Side-chain swaps in a minibinder against a thioesterase domain-containing protein

The target, a thioesterase domain-containing protein from Pseudomonadota: MFFSDDIKDVAPYNFVLARFEIDFFSSLSFPGTVRAGVGVLRVGKTSLLLKQALFNPARCVAEAYSTIVATDPATGRPRELGDALRMQFRRWLLGPERPQID

The starting minibinder, 89 residues long: MEFEFKLGRSKFKAPLGFVVDEEEIREEIERRLKEVDSSGDVRRVIVEVDGNGEMELILKNVDEEDEEIIEIIEEMLEQIAEFLREVLQ

This is the structural model for those sequences.
Amino acid sequence: MFFSDDIKDVAPYNFVLARFEIDFFSSLSFPGTVRAGVGVLRVGKTSLLLKQALFNPARCVAEAYSTIVATDPATGRPRELGDALRMQFRRWLLGPERPQID
Amino acid sequence: MEFEFKLGRSKFKAPLGFVVDEEEIREEIERRLKEVDSSGDVRRVIVEVDGNGEMELILKNVDEEDEEIIEIIEEMLEQIAEFLREVLQ
Repeated sequence: MFFSDDIKDVAPYNFVLARFEIDFFSSLSFPGTVRAGVGVLRVGKTSLLLKQALFNPARCVAEAYSTIVATDPATGRPRELGDALRMQFRRWLLGPERPQID
Repeated sequence: MEFEFKLGRSKFKAPLGFVVDEEEIREEIERRLKEVDSSGDVRRVIVEVDGNGEMELILKNVDEEDEEIIEIIEEMLEQIAEFLREVLQ
């Protein structure tokens, strides 16, 4: 394991994208430069709900929602996020954690 | 976390533990997006990821060309990968 002296940090993860939803509010300019923000809406037991927003240049032109599942690299099965990792993700919450989404 | 990227010349790679089938997902998205416009403002695409299951891709109010949509999606997926790497450090 990467940090062998950490009591809690013994299990690796793969993160698998299970769902990506994007909603466009207006057209984007191509080619061009855009900015995007990424944050967390919910930290589940084995999953994350992320939100992204795109800006061109200062107007939000799209929003996206991603469901990410944490898995055991050896088995491919969902793996529960440890408390330390959950706390790290929660530092990026974009507001009050969303109600249950499953 | 905020990112800035340039449209028009990106190539997606799945870094550090973020499992997205790079080339197959690009090709499948491209093919599926050309199945056009039978359901109005929402397109739903199921992308099979190399025997690892399925990813559901949902596009709403799309007005861009397919190649541009694919590029945006690829960049946003790379942003997710970079976000995960930052948190995992």

The site was a largely hydrophobic surface formed by target strands and neighboring helices and loops. The binder's first strand paired with target Val34 to Val38, one of its loops met target Phe15, and its second helix ran from target Phe30 across Phe20 to Trp92. All structures and outcomes were computed, and none came from an experiment. Each candidate was made from the best binder so far, called the parent, and compared with it.

The first candidate changed Asn61 to Ile and Asp63 to Thr, in a binder loop with no consistent target contact. Predicted binding was greatly reduced. The binder could not be placed reliably, so contacts offered no explanation, although Asn and Asp often stabilize turns and may have shaped this loop.

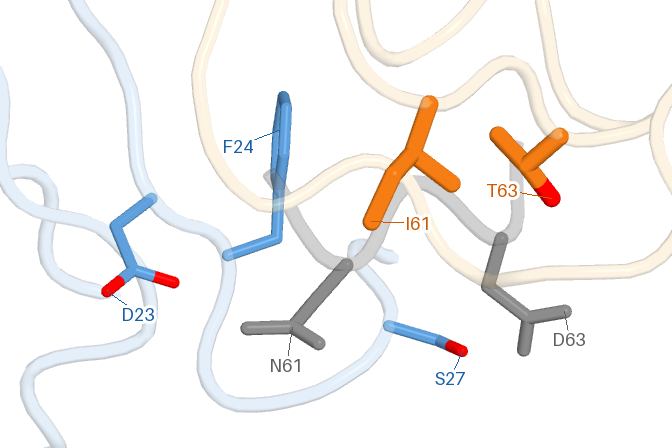
Asn61 to Ile and Asp63 to Thr on the parent's pose, with old side chains gray, new ones orange, and target Asp23, Phe24 and Ser27 blue. Here and below, any dashes link polar atoms that lie close in one sampled model; a bond that most other predictions lack is treated as absent in the text.

Next came Phe5 to Ile and Met76 to Asn. Phe5, in the first strand, lay against target Val34, while Met76, in the second helix, sat among target Phe20, Ile22, Gln52, Leu54 and Ala64. Computed binding went down sharply, and no dependable complex emerged. A short, polar Asn probably suited that mostly nonpolar pocket poorly, though either swap could have been responsible.

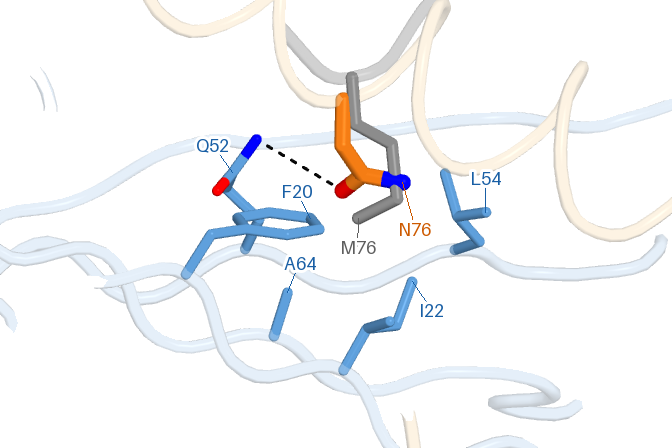
Met76 to Asn, with target Phe20, Ile22, Gln52, Leu54 and Ala64.

Leu16 to Pro and Gln89 to Asn altered two loop residues that made no lasting contact with the target. The predicted effect was positive, and this candidate became the parent. Neither new residue engaged the target, and binder Phe18 lost its packing against target Phe15 and Ile68. The contacts did not explain the gain, but proline may have stiffened its loop.

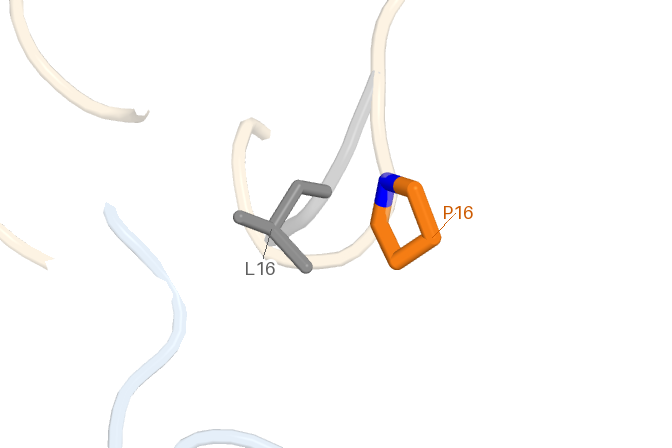
Leu16 to Pro, with no target residue near enough to draw.

Phe3 to Lys was paired with Leu7 to Ala. Phe3 had rested on target Val38, and Leu7, just beyond the first strand, on target Phe30 and Val34. The pair was predicted to weaken binding. Lys3 kept only the backbone hydrogen bond to target Ala36, and Ala7 merely grazed target Gly32. Lost hydrophobic packing apparently outweighed gains elsewhere, including a salt bridge from binder Glu4 to target Arg35.

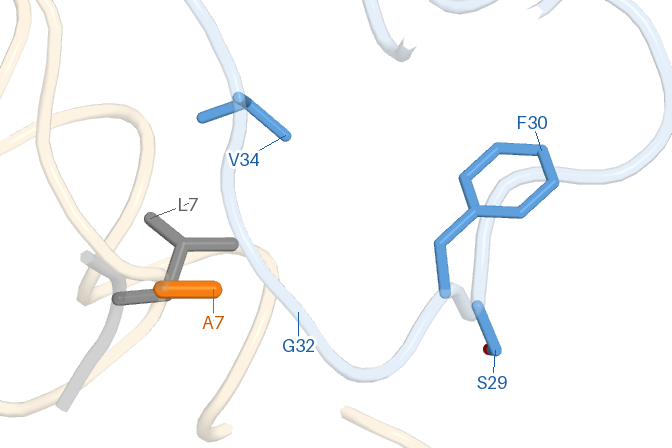
Leu7 to Ala, with target Ser29, Phe30, Gly32 and Val34.

Another candidate combined Leu57 to Met in the third strand with Glu68 to Leu and Glu71 to Tyr in the second helix. Leu57 had contacted target Phe20, and both glutamates reached target Phe30, Glu71 only faintly. Predicted binding was essentially unchanged, and the parent was kept. The binder shifted, with Leu68 meeting target Leu28 while Met57 and Tyr71 found no regular partner, so gains and losses may have cancelled.

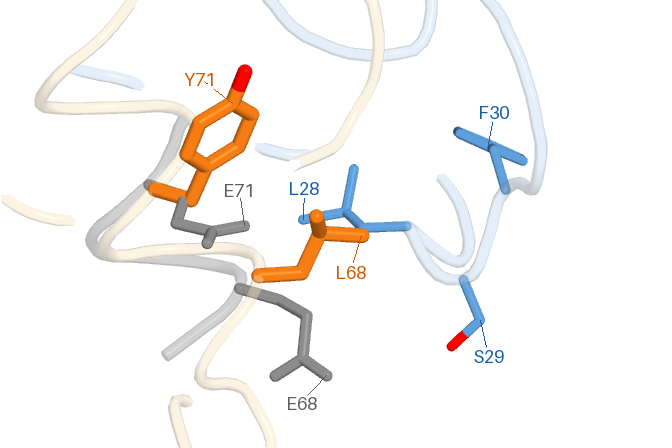
Glu68 to Leu and Glu71 to Tyr, with target Leu28, Ser29 and Phe30.

Ile73 to Phe and Val87 to Leu both lay in the second helix, where Ile73 touched target Phe20 and Val87 touched target Gln88, Phe89 and Trp92. The predicted effect was strongly negative. The binder's position became uncertain. Both swaps added bulk, and one or both may have overcrowded a closely fitted face.

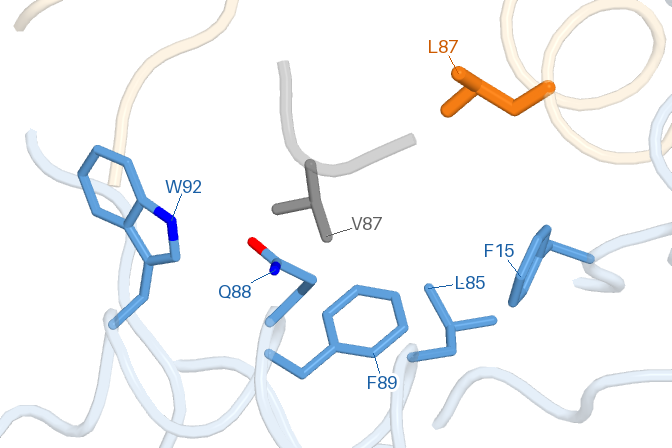
Val87 to Leu on the parent's pose, with target Phe15, Leu85, Gln88, Phe89 and Trp92.

Leu57 to Phe came with Ile80 to Gly. Both old residues had contacted target Phe20, and Ile80 also met target Leu50 and Gln52. Computed binding fell steeply. In a shifted pose, Phe57 had no stable contact and Gly80 only brushed target Gln52. Glycine removes a packing side chain and tends to destabilize helices, which plausibly contributed.

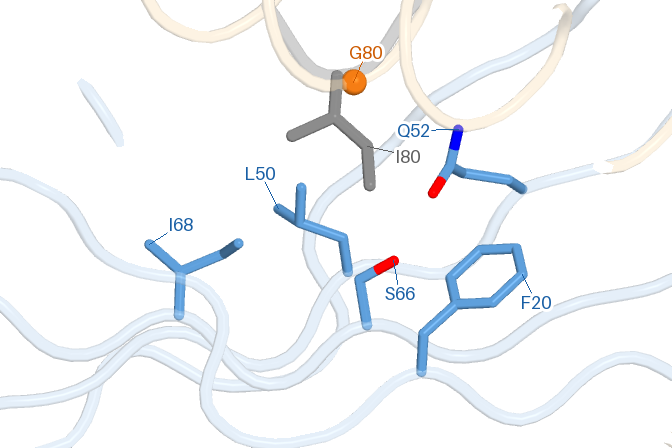
Ile80 to Gly, with target Phe20, Leu50, Gln52, Ser66 and Ile68.

The next swaps were Val47 to Ile, at a second-strand position without steady target contact, and Glu68 to Asp, where Glu had lain against target Phe30. Predicted binding was improved, and both were carried forward. Ile47 packed against target Phe20 and formed a backbone hydrogen bond with it, while Asp68 lightly touched target Leu28. The new strand pairing was a plausible cause, although the swaps were not tested separately.

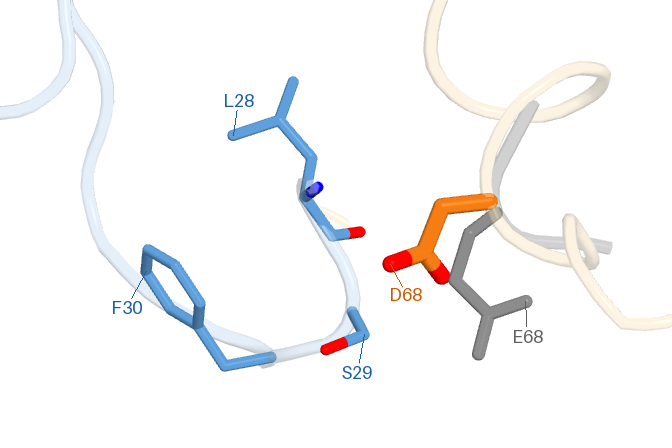
Glu68 to Asp, with target Leu28, Ser29 and Phe30.

Gly17 to Pro, Val49 to Ile and Leu84 to Met followed together. Gly17 and Val49 had made backbone hydrogen bonds to target Phe15 and Ala18, respectively, and Leu84, in the second helix, had touched target Phe15 and Phe89. Computed binding went up, making this the new parent. Those contacts persisted, while Ile49 added target Leu17 and Met84 added target Leu48. Fuller hydrophobic packing and a more rigid loop may each have helped.

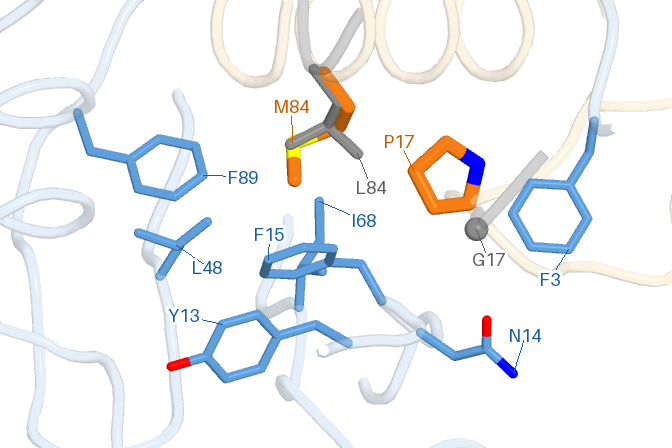
Leu84 to Met and Gly17 to Pro, with target residues including Asn14, Phe15, Leu48, Ile68 and Phe89.

Glu82 to Val and Phe83 to Val changed neighbors in the second helix. Glu82 had no regular partner, whereas Phe83 nestled among target Val38, Val40, Leu50, Phe89 and Trp92. Predicted binding was reduced. Val82 remained unengaged and Val83 reached only target Val38, suggesting that it was too small for the pocket the ring had filled.

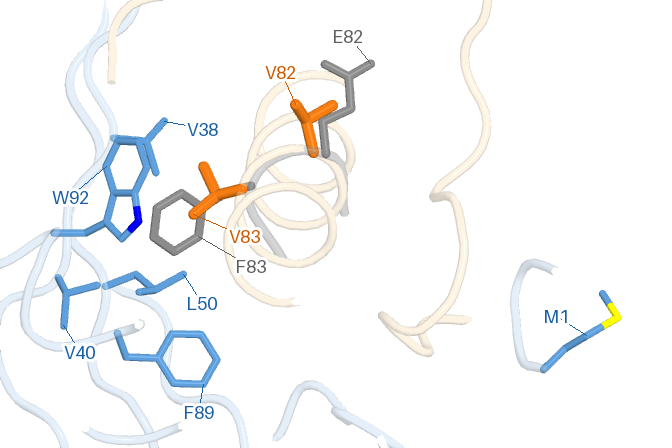
Phe83 to Val and Glu82 to Val, with target Met1, Val38, Val40, Leu50, Phe89 and Trp92.

Phe5 to Asn was tried with Ile46 to Gln. Phe5 had held target Val34 through backbone and side chain, and Ile46, in the second strand, had leaned on target Glu21. These swaps were predicted to weaken binding. Asn5 lost its hold, and Gln46 only skimmed target Arg19, Phe20 and Glu21. The polar replacements probably supported strand packing less well.

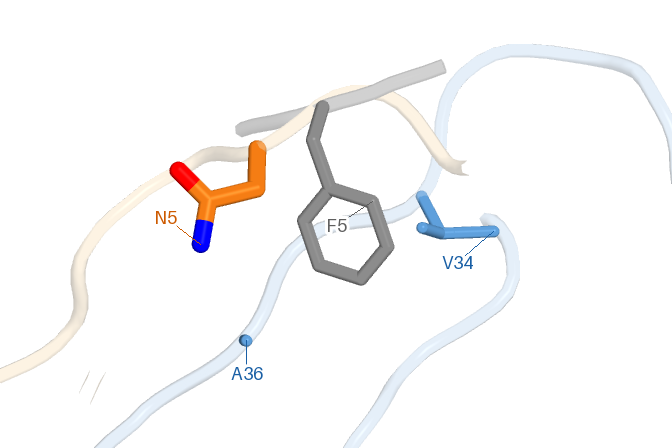
Phe5 to Asn, with target Val34 and Ala36.

The following candidate carried Val19 to Lys, Ile73 to Val and Glu75 to Ile. Val19 had met target Asn14 and Phe15 from a loop, Ile73 had touched target Phe20 and Ile22, and Glu75 had no lasting contact. The predicted effect was negative. Lys19 added target Val16 and Ile75 reached target Val34, but Val73 lost target Ile22. Looser packing beneath the helix may have outweighed the additions.

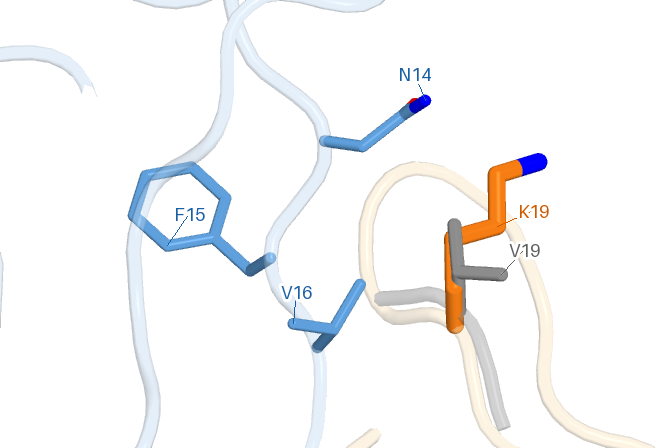
Val19 to Lys, with target Asn14, Phe15 and Val16.

Arg43 to Lys, in a loop, accompanied Ile69 to Lys, in the second helix. Both old residues had packed against target Phe24, and Arg43 also bonded to its backbone. Computed binding dropped markedly. The binder moved, Lys43 disengaged, and binder Glu56 now met target Ala18 and Arg19. Lys69 stayed beside target Phe24, where a charge was probably less suitable than a hydrocarbon side chain.

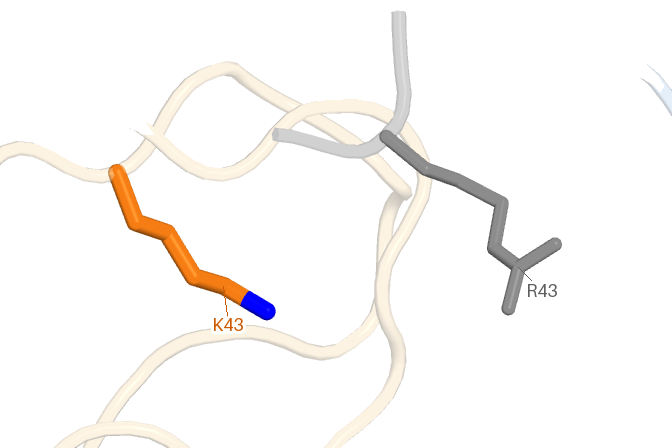
Arg43 to Lys, with the parent laid onto the candidate's pose and no target residue near enough to draw.

Ile69 to Lys was then combined with Val45 to Ile. Ile69 had touched target Phe24, and Val45, in the second strand, had paired with the backbone of target Ile22. Predicted binding was again greatly reduced. Lys69 remained on target Phe24, Ile45 lost contact, and binder Glu56 once more met target Ala18 and Arg19. The repeated rearrangement pointed to the shared Lys69, without clearing Ile45.

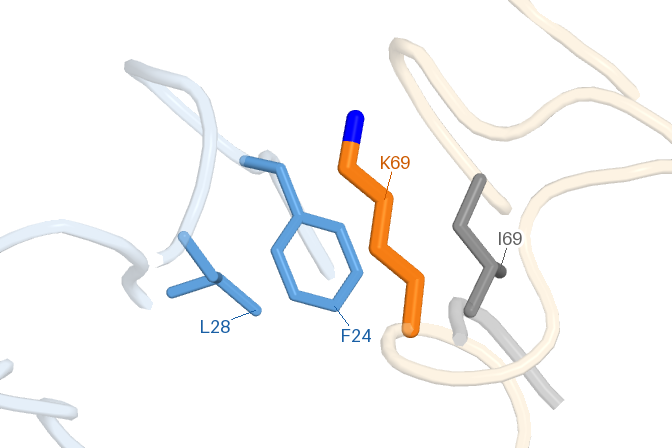
Ile69 to Lys, with target Phe24 and Leu28.

Glu4 to Asp, Ile25 to Leu and Leu77 to Val spanned the first strand and both helices. Glu4 had touched target Thr33 and formed a salt bridge with target Arg35, Ile25 had grazed target Leu17, and Leu77 had rested on target Phe20. The set was predicted to weaken binding severely. In the altered pose, Asp4 lacked the salt bridge, Leu25 was unengaged, and Val77 met target Leu17 instead. Shorter reach at binder positions 4 and 77 was a possible cause.

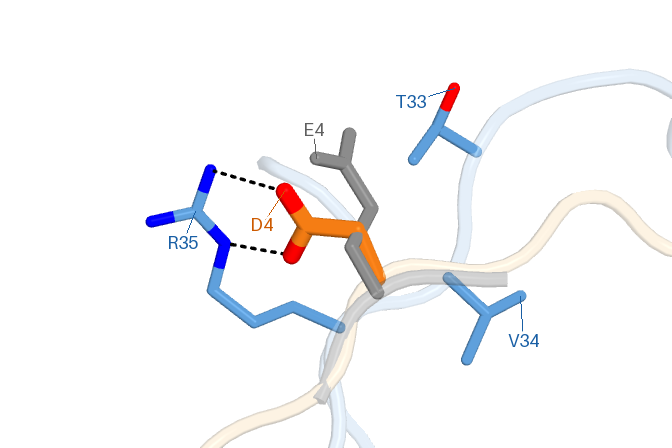
Glu4 to Asp, with target Thr33, Val34 and Arg35.

Pro15 to Glu, Pro17 to Gly and Ile72 to Glu were made together. Pro15 had no regular partner, Pro17 had bonded to the backbone of target Phe15, and Ile72 had lain on target Phe24. Computed binding went down. The binder shifted, neither Glu15 nor Gly17 held the target, and the first strand lost backbone bonds to target Ala36 and Val38. A more flexible loop, or the charge of Glu72 against target Phe24, could have accounted for this.

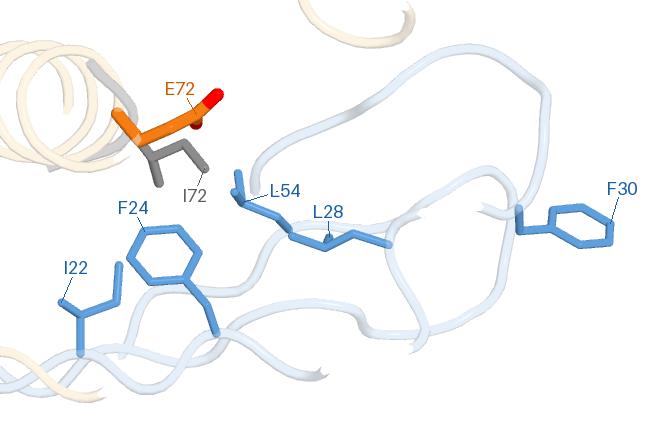
Ile72 to Glu, with target Ile22, Phe24, Leu28, Phe30 and Leu54.

Val45 to Ile and Ile73 to Val were next tested as a pair. Val45 had paired with target Ile22, and Ile73 had touched target Phe20 and Ile22. The predicted effect was large and negative. Ile45 kept the backbone bond and added packing against target Ile22 and Phe24, while Val73 again lost target Ile22. These modest changes did not explain the size of the drop.

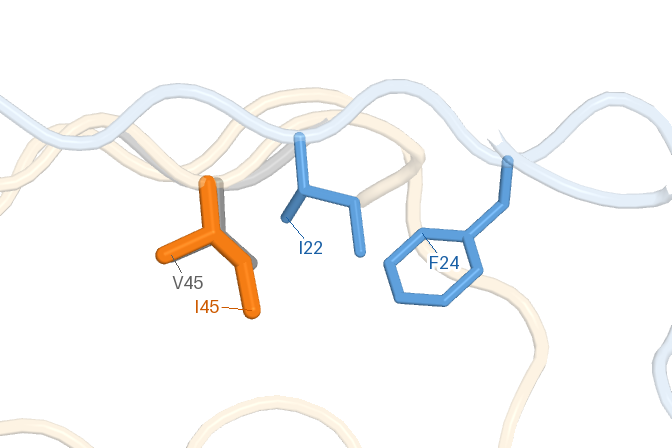
Val45 to Ile, with target Ile22 and Phe24.

Val19 to Thr was joined by Arg43 to Tyr and Ile69 to Leu. Val19 had contacted target Asn14 and Phe15, and the other two had contacted target Phe24. Computed binding fell far below the parent's. Tyr43 retained target Phe24 and added target Ser26, but the pose changed, and Thr19 and Leu69 both lost contact. Side-chain shape may have mattered at binder position 69, though no swap was isolated.

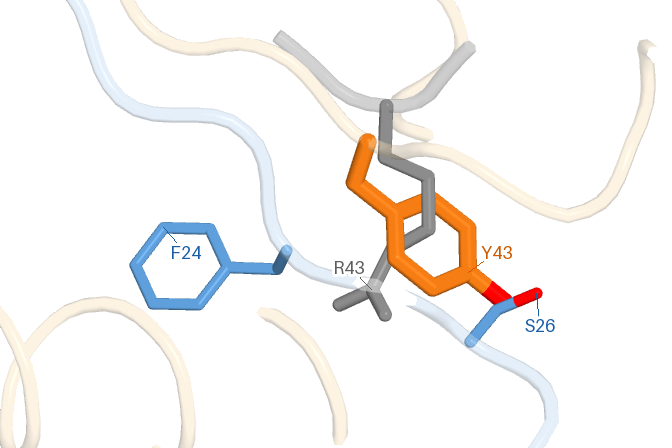
Arg43 to Tyr, with target Phe24 and Ser26.

The best design overall carried Leu16 to Pro, Gly17 to Pro, Val47 to Ile, Val49 to Ile, Glu68 to Asp, Leu84 to Met and Gln89 to Asn. Its predicted binding was greatly improved over the start, and its interface was modelled with confidence.

Its sequence: MEFEFKLGRSKFKAPPPFVVDEEEIREEIERRLKEVDSSGDVRRVIIEIDGNGEMELILKNVDEEDEDIIEIIEEMLEQIAEFMREVLN

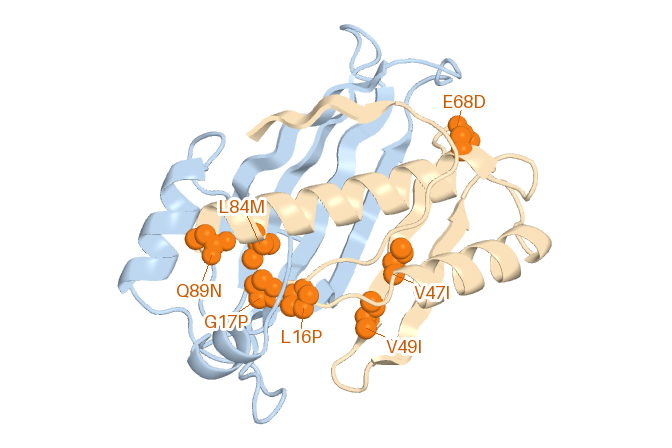
The whole final complex, with the target pale blue, the binder pale orange and side chains that differ from the start as orange spheres.

The predictions favored a binder that paired its backbone with two target strands and laid a hydrophobic helix against the target. In the first strand, binder Met1, Phe3 and Phe5 paired with target Val38, Ala36 and Val34, supported by binder Leu7 and a salt bridge from binder Glu4. In the second, binder Val45, Ile47 and Ile49 paired with target Ile22, Phe20 and Ala18, while binder Arg44 and Glu48 met opposite charges. A proline-rich binder loop held target Phe15.

Along the binder's second helix, the favored side chains were Ile69 and Ile72 against target Phe24, and Ile73, Met76 and Leu77 around target Phe20. Further on, binder Ile80 covered target Leu50, while the aromatic Phe83, flexible Met84 and compact Val87 gathered around target Phe89. Because swaps always came in groups, these preferences remained inferences. The predictions generally disfavored shrinking these hydrophobic residues, making them polar or charged, and introducing glycine. Added bulk was not reliably helpful either: candidates with Ile45, or with Phe73 and Leu87, fared much worse, whereas modest extensions at binder positions 47, 49 and 84 accompanied gains in predicted binding.